# Fitting a helical minibinder to a DUF2849 protein

The surface this binder covers has two neighboring patches. In one, a strand and nearby loops present greasy side chains among polar groups and exposed backbone. In the other, a helix and an adjoining loop offer leucine, isoleucine and proline beside positively charged arginines. Both belong to the target, a DUF2849 domain-containing protein from Alphaproteobacteria.

Target sequence: MALQVFTANRLSDGVVVFLSGDERWLEAPDATGVIDASAMETRMKAVAEAAEAAAIVIDPYLITVTDENGEIRPVSLRERIRAYGPSTHPEFTKQDAIADKGF

Starting minibinder, 76 residues: PSARTKRIIKLLARIARLRDKVLTKRYKLENGIDDDDDEEVDEDDKAEIAILLKYGSADEIREYFRYRFREVLSLL

Here is the predicted structure of the unmutated complex.
């Protein structure tokens, strides 16, 4: 079953961000923000549209992800590079990948 | 928001999309993956992309686009 999350670019610095279930824009995909039901999609779409209207983010859109033992991975190559950088081996935790590689 | 502000936000969006495209193209080149997306590139950007792919590491490309983004943002 397809899982989705909102991604965007943060206006203040252009950094790639992902919407969490508690309506925060995080620098990595977050399990709480994974949409698996239409009611949640409606709510999260309204949040993303409000953030765009408030000039918090630019170009919010949905991407398809998989849940790999708690790690939320975008399906497409382009979106994986947005989330984790150009690494071909994202075997570290999301925090470790961001902190250690400087992406 | 004013027409000027909307235009600046569109420029910021274009910079972010170009960053993502260049980084994806670099990854494909490094890994020998066929890149057939040339039709998605604005002619005005082709020379810039070619320079970045020839001379830039992923970190250098991200830093370049960070500066491009910051320059346009300063117009707000």

The binder's first helix spans both patches, from target Ile58 and Asn9 to target Leu77, Ile81 and Arg82. Its third helix sets Phe69 against the target loop running from Leu11 to Gly14.

Each round tests one or more swaps in the parent sequence, meaning the best binder design so far. Every structure here, and every gain, loss or tie, is computed rather than measured.

## The Arg82 salt bridge and the Leu11 loop on the target

Round 1. Should we worry that Ile9→Arg + Asp20→Phe might wreck binding?

Prediction: Yes, binding is expected to worsen sharply. In the parent sequence, Ile9 rests against target Ile58, and Asp20 forms a salt bridge with target Arg82. The swaps put a charge at a greasy contact and a greasy ring at a charged one, and the variant finds no convincing position on the target. Either mismatch could be responsible.

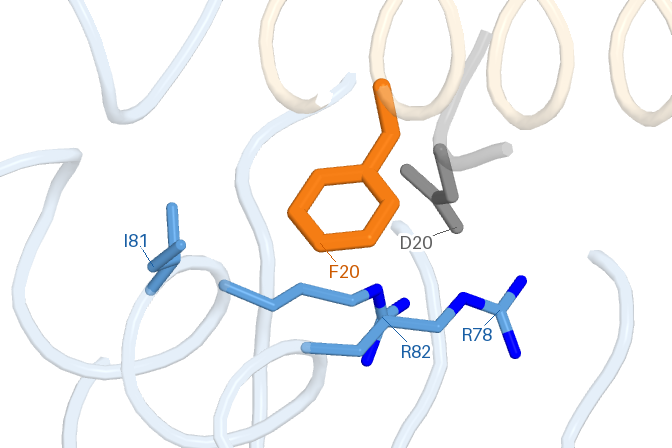
Binder Asp20→Phe, with the old side chain in gray, the new one in orange, and target Arg78, Ile81 and Arg82 in blue. Here and below, any dashes link polar atoms that lie close in one sampled model; only those that persist from model to model count as bonds in the text.

Round 2. Does Phe69→Thr + Leu73→His make this binder stickier?

Prediction: No, it comes out far less sticky. Binder Phe69 lies against target Leu11, Asp13, Gly14 and Ile58, whereas threonine keeps only Asp13. Binder His73 meets target Leu11 and Ser12 more fully than leucine does, but the binder shifts and its Arg19 loses hydrogen bonds to target Asn9 and the Gly14 backbone. The missing phenyl ring is a plausible cause, though the swaps cannot be separated.

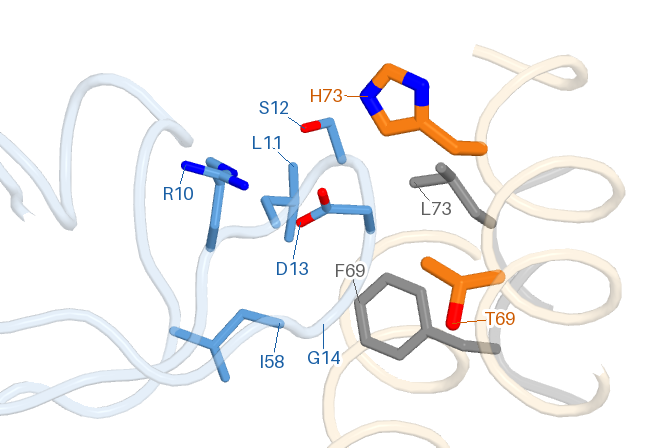
Binder Phe69→Thr + Leu73→His beside target Arg10 through Gly14 and Ile58.

Round 3. Is Lys28→Arg + Phe69→Ile tolerated without loss of affinity?

Prediction: No, much of the modelled affinity is lost. Binder Lys28 normally leans on target Leu77, and arginine keeps its charge. Isoleucine keeps position 69 hydrophobic but trades a flat ring for a shorter, branched group. Shape may matter at either site, but no reliable complex emerges to show how.

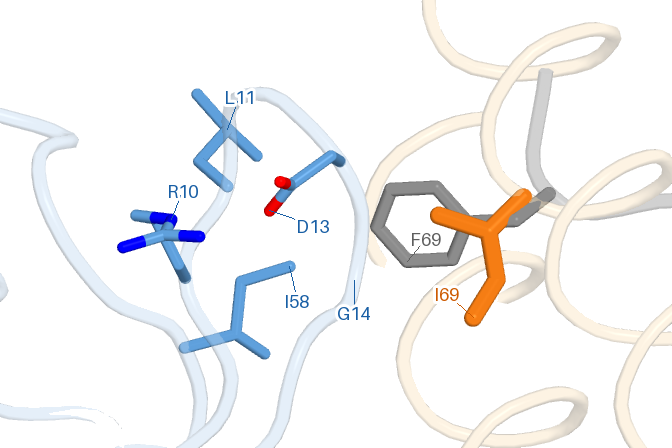
Binder Phe69→Ile, laid onto the parent's pose, near target Leu11, Asp13, Gly14 and Ile58.

Round 4. Is there reason to fear for binding with Asp20→Glu + Arg62→Lys?

Prediction: Yes, computed binding falls steeply. Both charges are preserved, yet the binder can no longer be placed with confidence. Its Arg62 only grazes target Ile81, Gly85 and Pro86, while its Asp20 sits directly against target Arg82. Glutamate's extra carbon may spoil that salt bridge, although this pair alone cannot establish it.

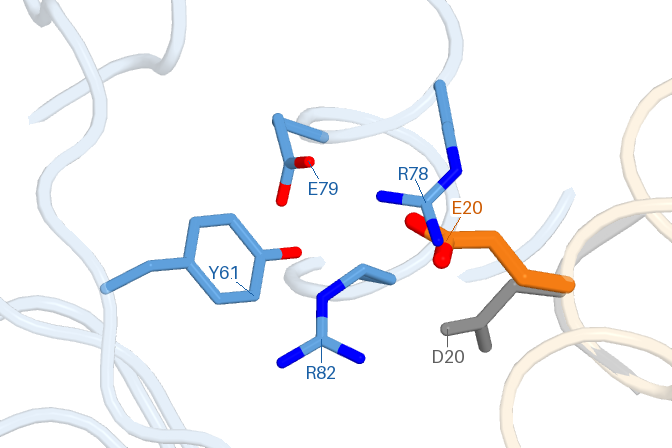
Binder Asp20→Glu, laid onto the parent's pose, near target Tyr61, Arg78, Glu79 and Arg82.

## Along the binder's first helix

Round 5. Does Ala13→Phe give the binder a tighter grip?

Prediction: No, the expected grip is much weaker. Binder Ala13 just brushes target Ile58 and Asp59, and with phenylalanine there is no dependable bound arrangement. A light contact need not mean spare room, and the ring may simply be too large.

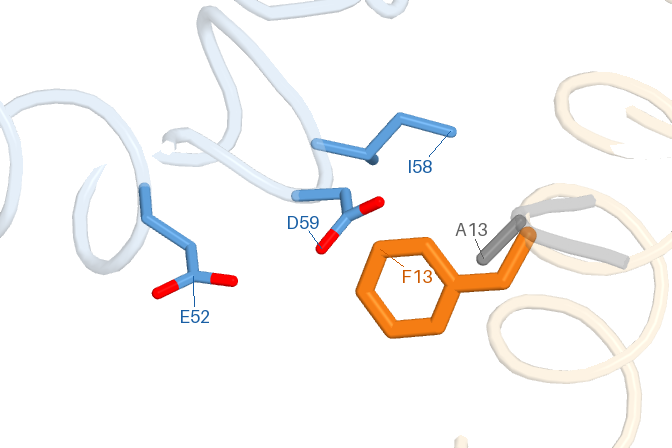
Binder Ala13→Phe with target Glu52, Ile58 and Asp59.

Round 6. Can the binder take Leu12→Gly and keep its affinity?

Prediction: No, predicted affinity drops heavily. Binder Leu12 nestles against target Ile58, which glycine hardly reaches. The binder moves, losing its Arg17 salt bridge to target Asp59, its Arg19 hydrogen bond to target Asn9 and its Lys28 contact with target Leu77. A new hydrogen bond from binder Arg62 to the target's Pro86 backbone apparently cannot compensate. Glycine removes hydrophobic bulk and may also loosen the helix.

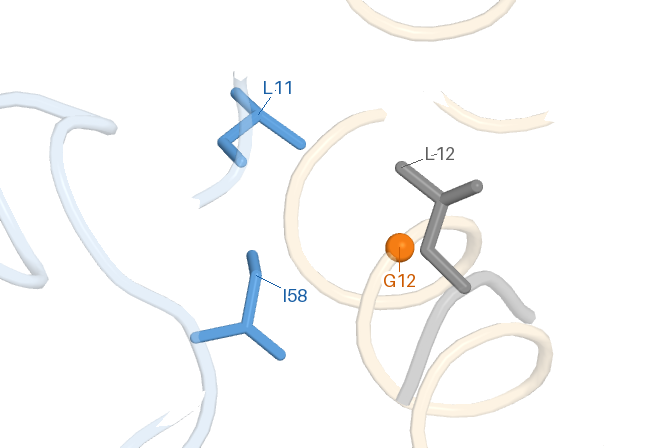
Binder Leu12→Gly with target Leu11 and Ile58.

Round 7. Might Tyr27→Phe + Phe69→Leu spoil binding?

Prediction: Yes, binding is predicted to suffer badly. Binder Tyr27 lies across target Leu77, Ile81 and Pro86, and phenylalanine removes only its hydroxyl. Leucine at 69 takes the aromatic ring away from the target's Leu11 loop. The variant has no trustworthy placement. This echoes the earlier ring losses at 69, but each has a companion swap that could share the blame.

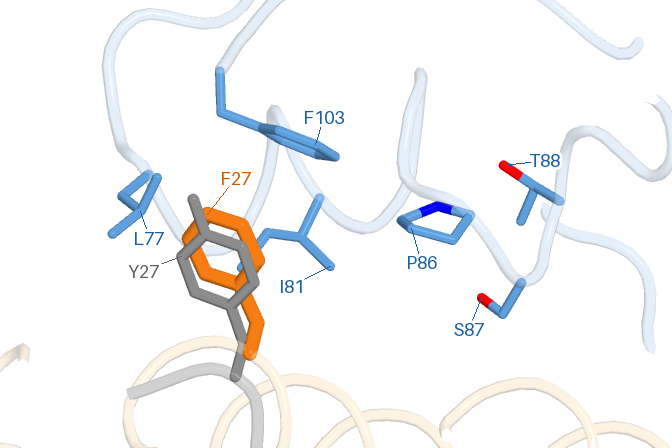
Binder Tyr27→Phe among target Leu77, Ile81, Pro86 and Phe103.

Round 8. Is the binder stickier with Leu12→Gly + Leu73→Phe?

Prediction: No, it is modelled as much less sticky. Binder Phe73 presses on target Leu11 and Ser12, which leucine only skims, but Gly12 again gives up the packing against target Ile58. The shifted binder picks up target Ala53 through Pro1, and target Glu52 and Ala55 through Ile9. Meanwhile, its Arg17 salt bridge and its Arg19 hydrogen bond to target Asn9 break. The added contacts do not rescue the glycine swap.

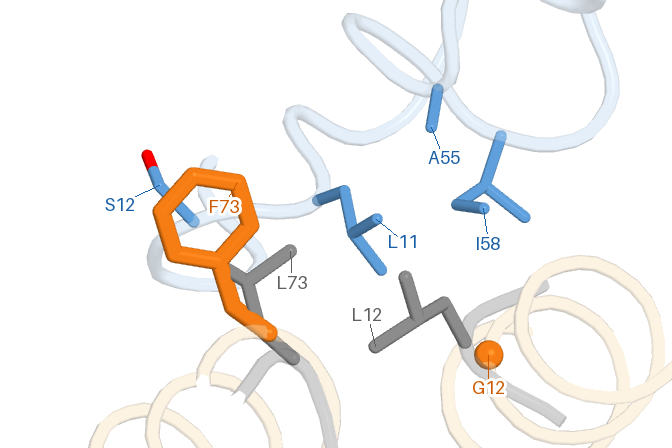
Binder Leu12→Gly + Leu73→Phe, with the old binder laid onto the new pose, near target Leu11, Ser12, Ala55 and Ile58.

Round 9. Does affinity survive Ala16→Tyr?

Prediction: No, the computed loss is large. Binder Ala16 tucks its methyl group against target Asn9, whereas the tyrosine variant settles into no credible complex. A long, rigid ring probably does not fit this close to the target's strand.

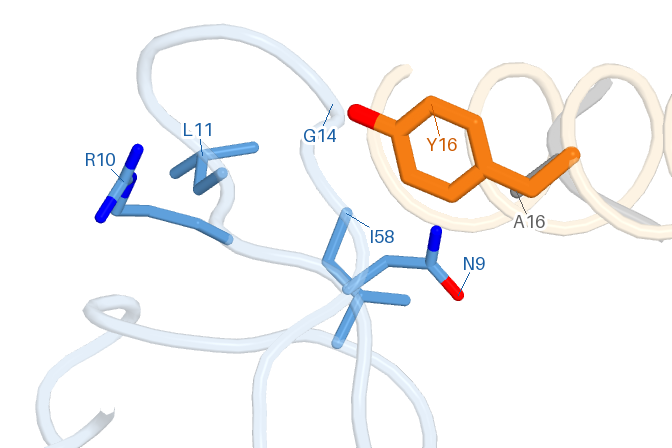
Binder Ala16→Tyr with target Asn9, Arg10, Leu11, Gly14 and Ile58.

## Facing the target's loops and strand

Round 10. Should Ala58→Asp make us nervous about binding?

Prediction: No, it seems to leave binding alone. On the binder's third helix, alanine and aspartate both touch target Pro86, and the added charge finds no new partner. With no advantage to the swap, the parent sequence keeps alanine.

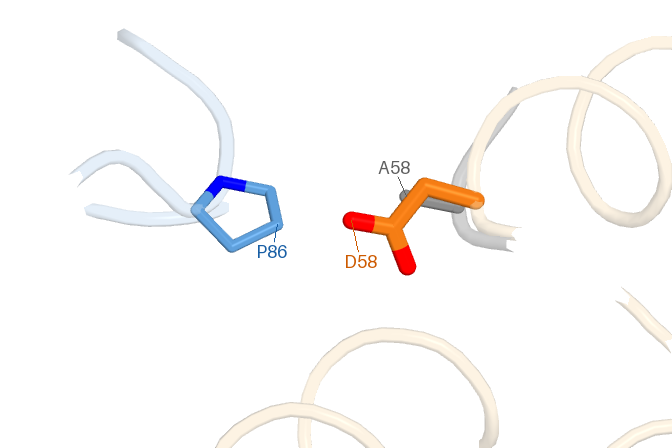
Binder Ala58→Asp next to target Pro86.

Round 11. Does Ala13→Arg help the binder stick?

Prediction: No, it is expected to stick far less well. Arginine reaches target Asp59, an appealing charge match, but packs there without a salt bridge. Binder Arg62 gains contact with target Pro86, while binder Ala16 and Arg19 lose their links to target Asn9 and binder Phe69 comes off target Leu11. Together with round 5, this suggests that bulk at 13 disturbs the surrounding fit.

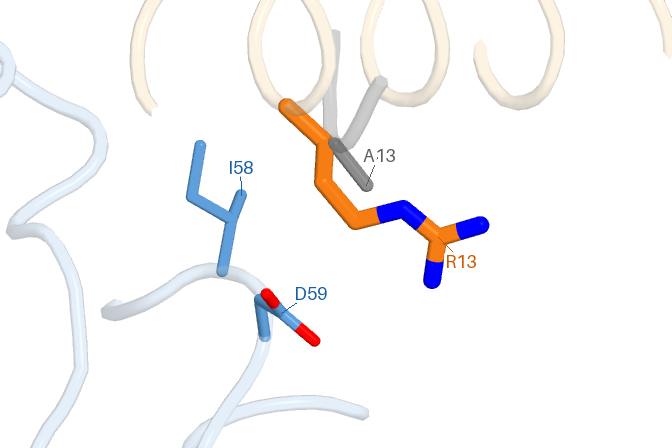
Binder Ala13→Arg with target Ile58 and Asp59.

Round 12. Is Phe69→Tyr tolerated with affinity intact?

Prediction: Yes, and predicted affinity even improves. The ring still covers target Leu11, Asp13 and Gly14, though its contact with target Ile58 drops away. Tyrosine adds hydrogen bonds to the target backbone at Arg10 and Leu11, and binder Ile9 gains contact with target Leu11. The likely benefit is a hydroxyl that satisfies exposed loop backbone while preserving the flat packing surface. Tyr69 joins the parent sequence.

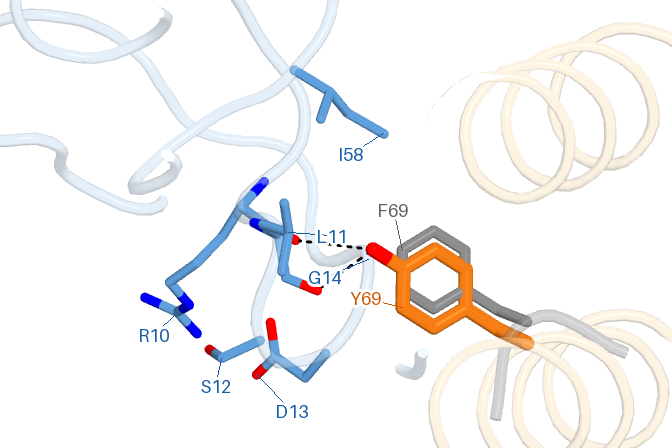
Binder Phe69→Tyr beside target Arg10 through Gly14 and Ile58.

Round 13. Need we worry about binding with Glu39→Trp + Arg62→Phe?

Prediction: No, modelled binding stays about the same. Position 39, in a binder loop, makes no lasting target contact as either residue here. Phenylalanine at 62 gives up arginine's faint touch on target Ile81 and Gly85, while binder Leu23 gains contact with target Pro86. Neither new ring engages the target, and neither is kept.

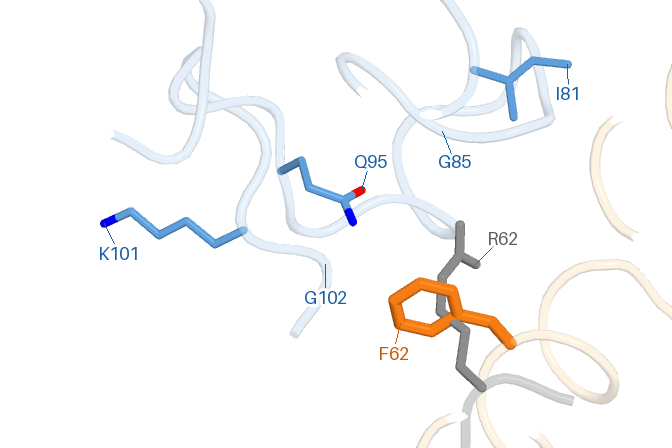
Binder Arg62→Phe with target Ile81, Gly85, Gln95, Lys101 and Gly102.

Round 14. Does Ala16→Leu + Lys25→Met make the binder stickier?

Prediction: Yes, it is computed to be stickier. Binder Leu16 keeps the contact with target Asn9 and extends to target Gly14, although binder Tyr69 loses its hydrogen bond to target Arg10. Neither lysine nor methionine at 25 holds a steady target contact, so leucine is the likelier contributor, but it is not tested alone. It may fill a space too tight for tyrosine. Both swaps enter the parent sequence.

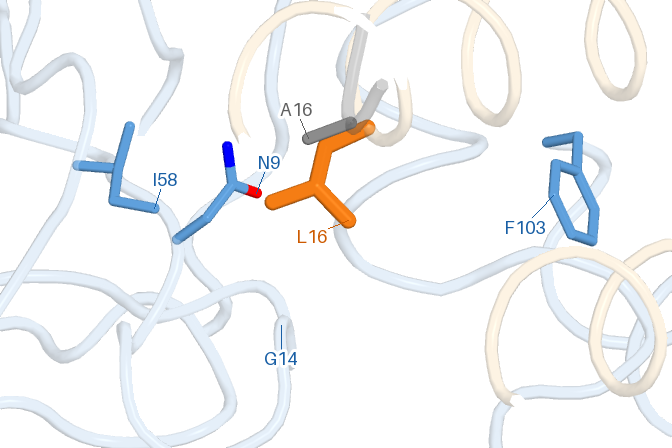
Binder Ala16→Leu with target Asn9, Gly14, Ile58 and Phe103.

## Around target Pro86 and Asp59

Round 15. Is Arg62→His accepted at no cost in affinity?

Prediction: Yes, expected affinity is essentially unchanged. Binder Arg62 skims target Ile81 and the loop from Gly85 to Thr88, whereas histidine rests against target Phe92. Trading glancing contacts for that one appears to be an even exchange, and arginine stays.

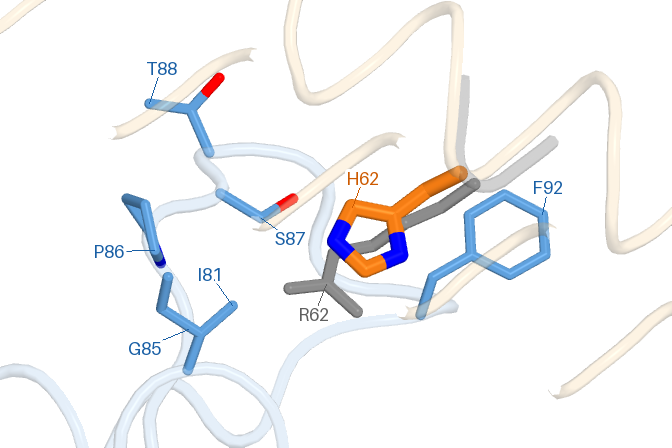
Binder Arg62→His near target Ile81, Gly85 through Thr88, and Phe92.

Round 16. Could Arg62→Lys wreck binding?

Prediction: No, binding is predicted to hold steady. Lysine keeps the positive charge and lies against target Pro86, with no clear benefit, so it is not carried forward. Its neutrality points toward Asp20→Glu as the trouble in round 4, with the caveat that the parent sequence has since changed.

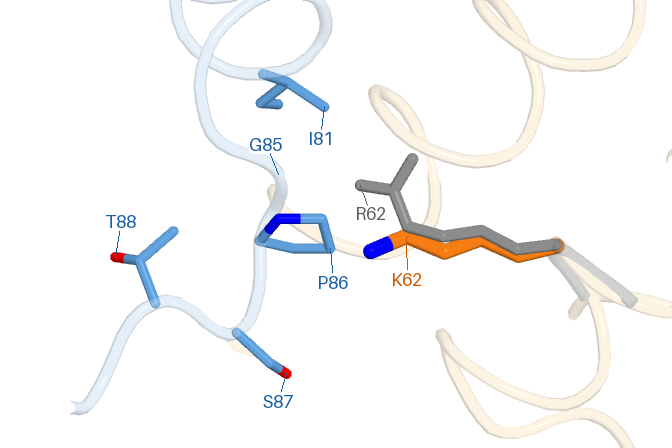
Binder Arg62→Lys near target Ile81 and Gly85 through Thr88.

Round 17. Does Arg17→Lys make for a stickier binder?

Prediction: No, it is modelled as about equally sticky. Both side chains form a salt bridge with target Asp59, suggesting that a positive charge within reach matters more than the group carrying it. The parent sequence retains Arg17.

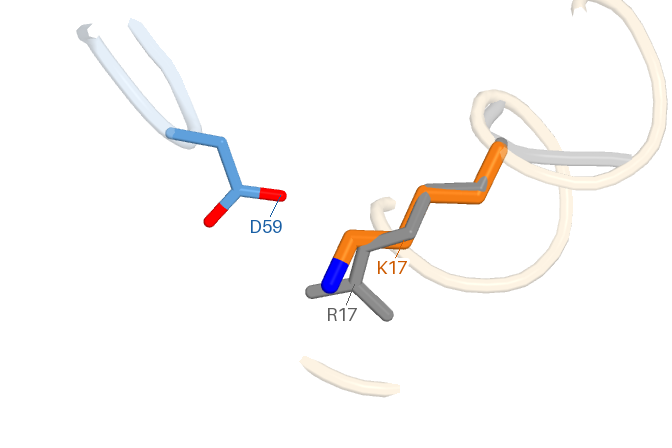
Binder Arg17→Lys with target Asp59.

## The whole interface

The best design overall carries Ala16→Leu + Lys25→Met + Phe69→Tyr. It is predicted to bind far better than the starting design, with a confidently modelled interface.

Final sequence: PSARTKRIIKLLARILRLRDKVLTMRYKLENGIDDDDDEEVDEDDKAEIAILLKYGSADEIREYFRYRYREVLSLL

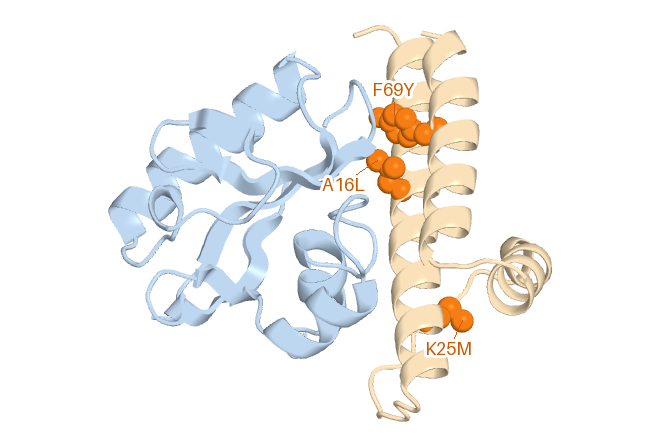
The final complex, with the target in pale blue, the binder in pale orange and the side chains that differ from the start as orange spheres.

What does this target want from a binder? At its strand and Leu11 loop, the predictions favor tyrosine at binder position 69. In the final complex, that residue hydrogen bonds to the backbone of target Leu11 and covers target Leu11, Asp13, Gly14 and, once again, Ile58. They also favor binder Leu12 against target Ile58, a small residue at 13, and probably leucine at 16, with binder Ile9 adding hydrophobic contact to target Leu11.

Around that packing, the favored design pairs a positive residue at 17 with target Asp59, and its Arg19 hydrogen bonds to target Asn9 and the Gly14 backbone, despite lying near the like-charged target Arg82. Binder Asp20 pairs with that same Arg82, and the short acid appears preferable. Binder Thr24, Tyr27 and Lys28 cover the patch around target Leu77 and Ile81. Binder Glu39 forms a salt bridge with target Arg78 in the final model, though binder positions 39, 58 and 62 all show room for variation.

The predictions argue against glycine at binder position 12, bulky residues at 13 and tyrosine at 16. With less certainty, because those swaps come in pairs, they also argue against replacing Asp20 or giving up the aromatic ring at 69.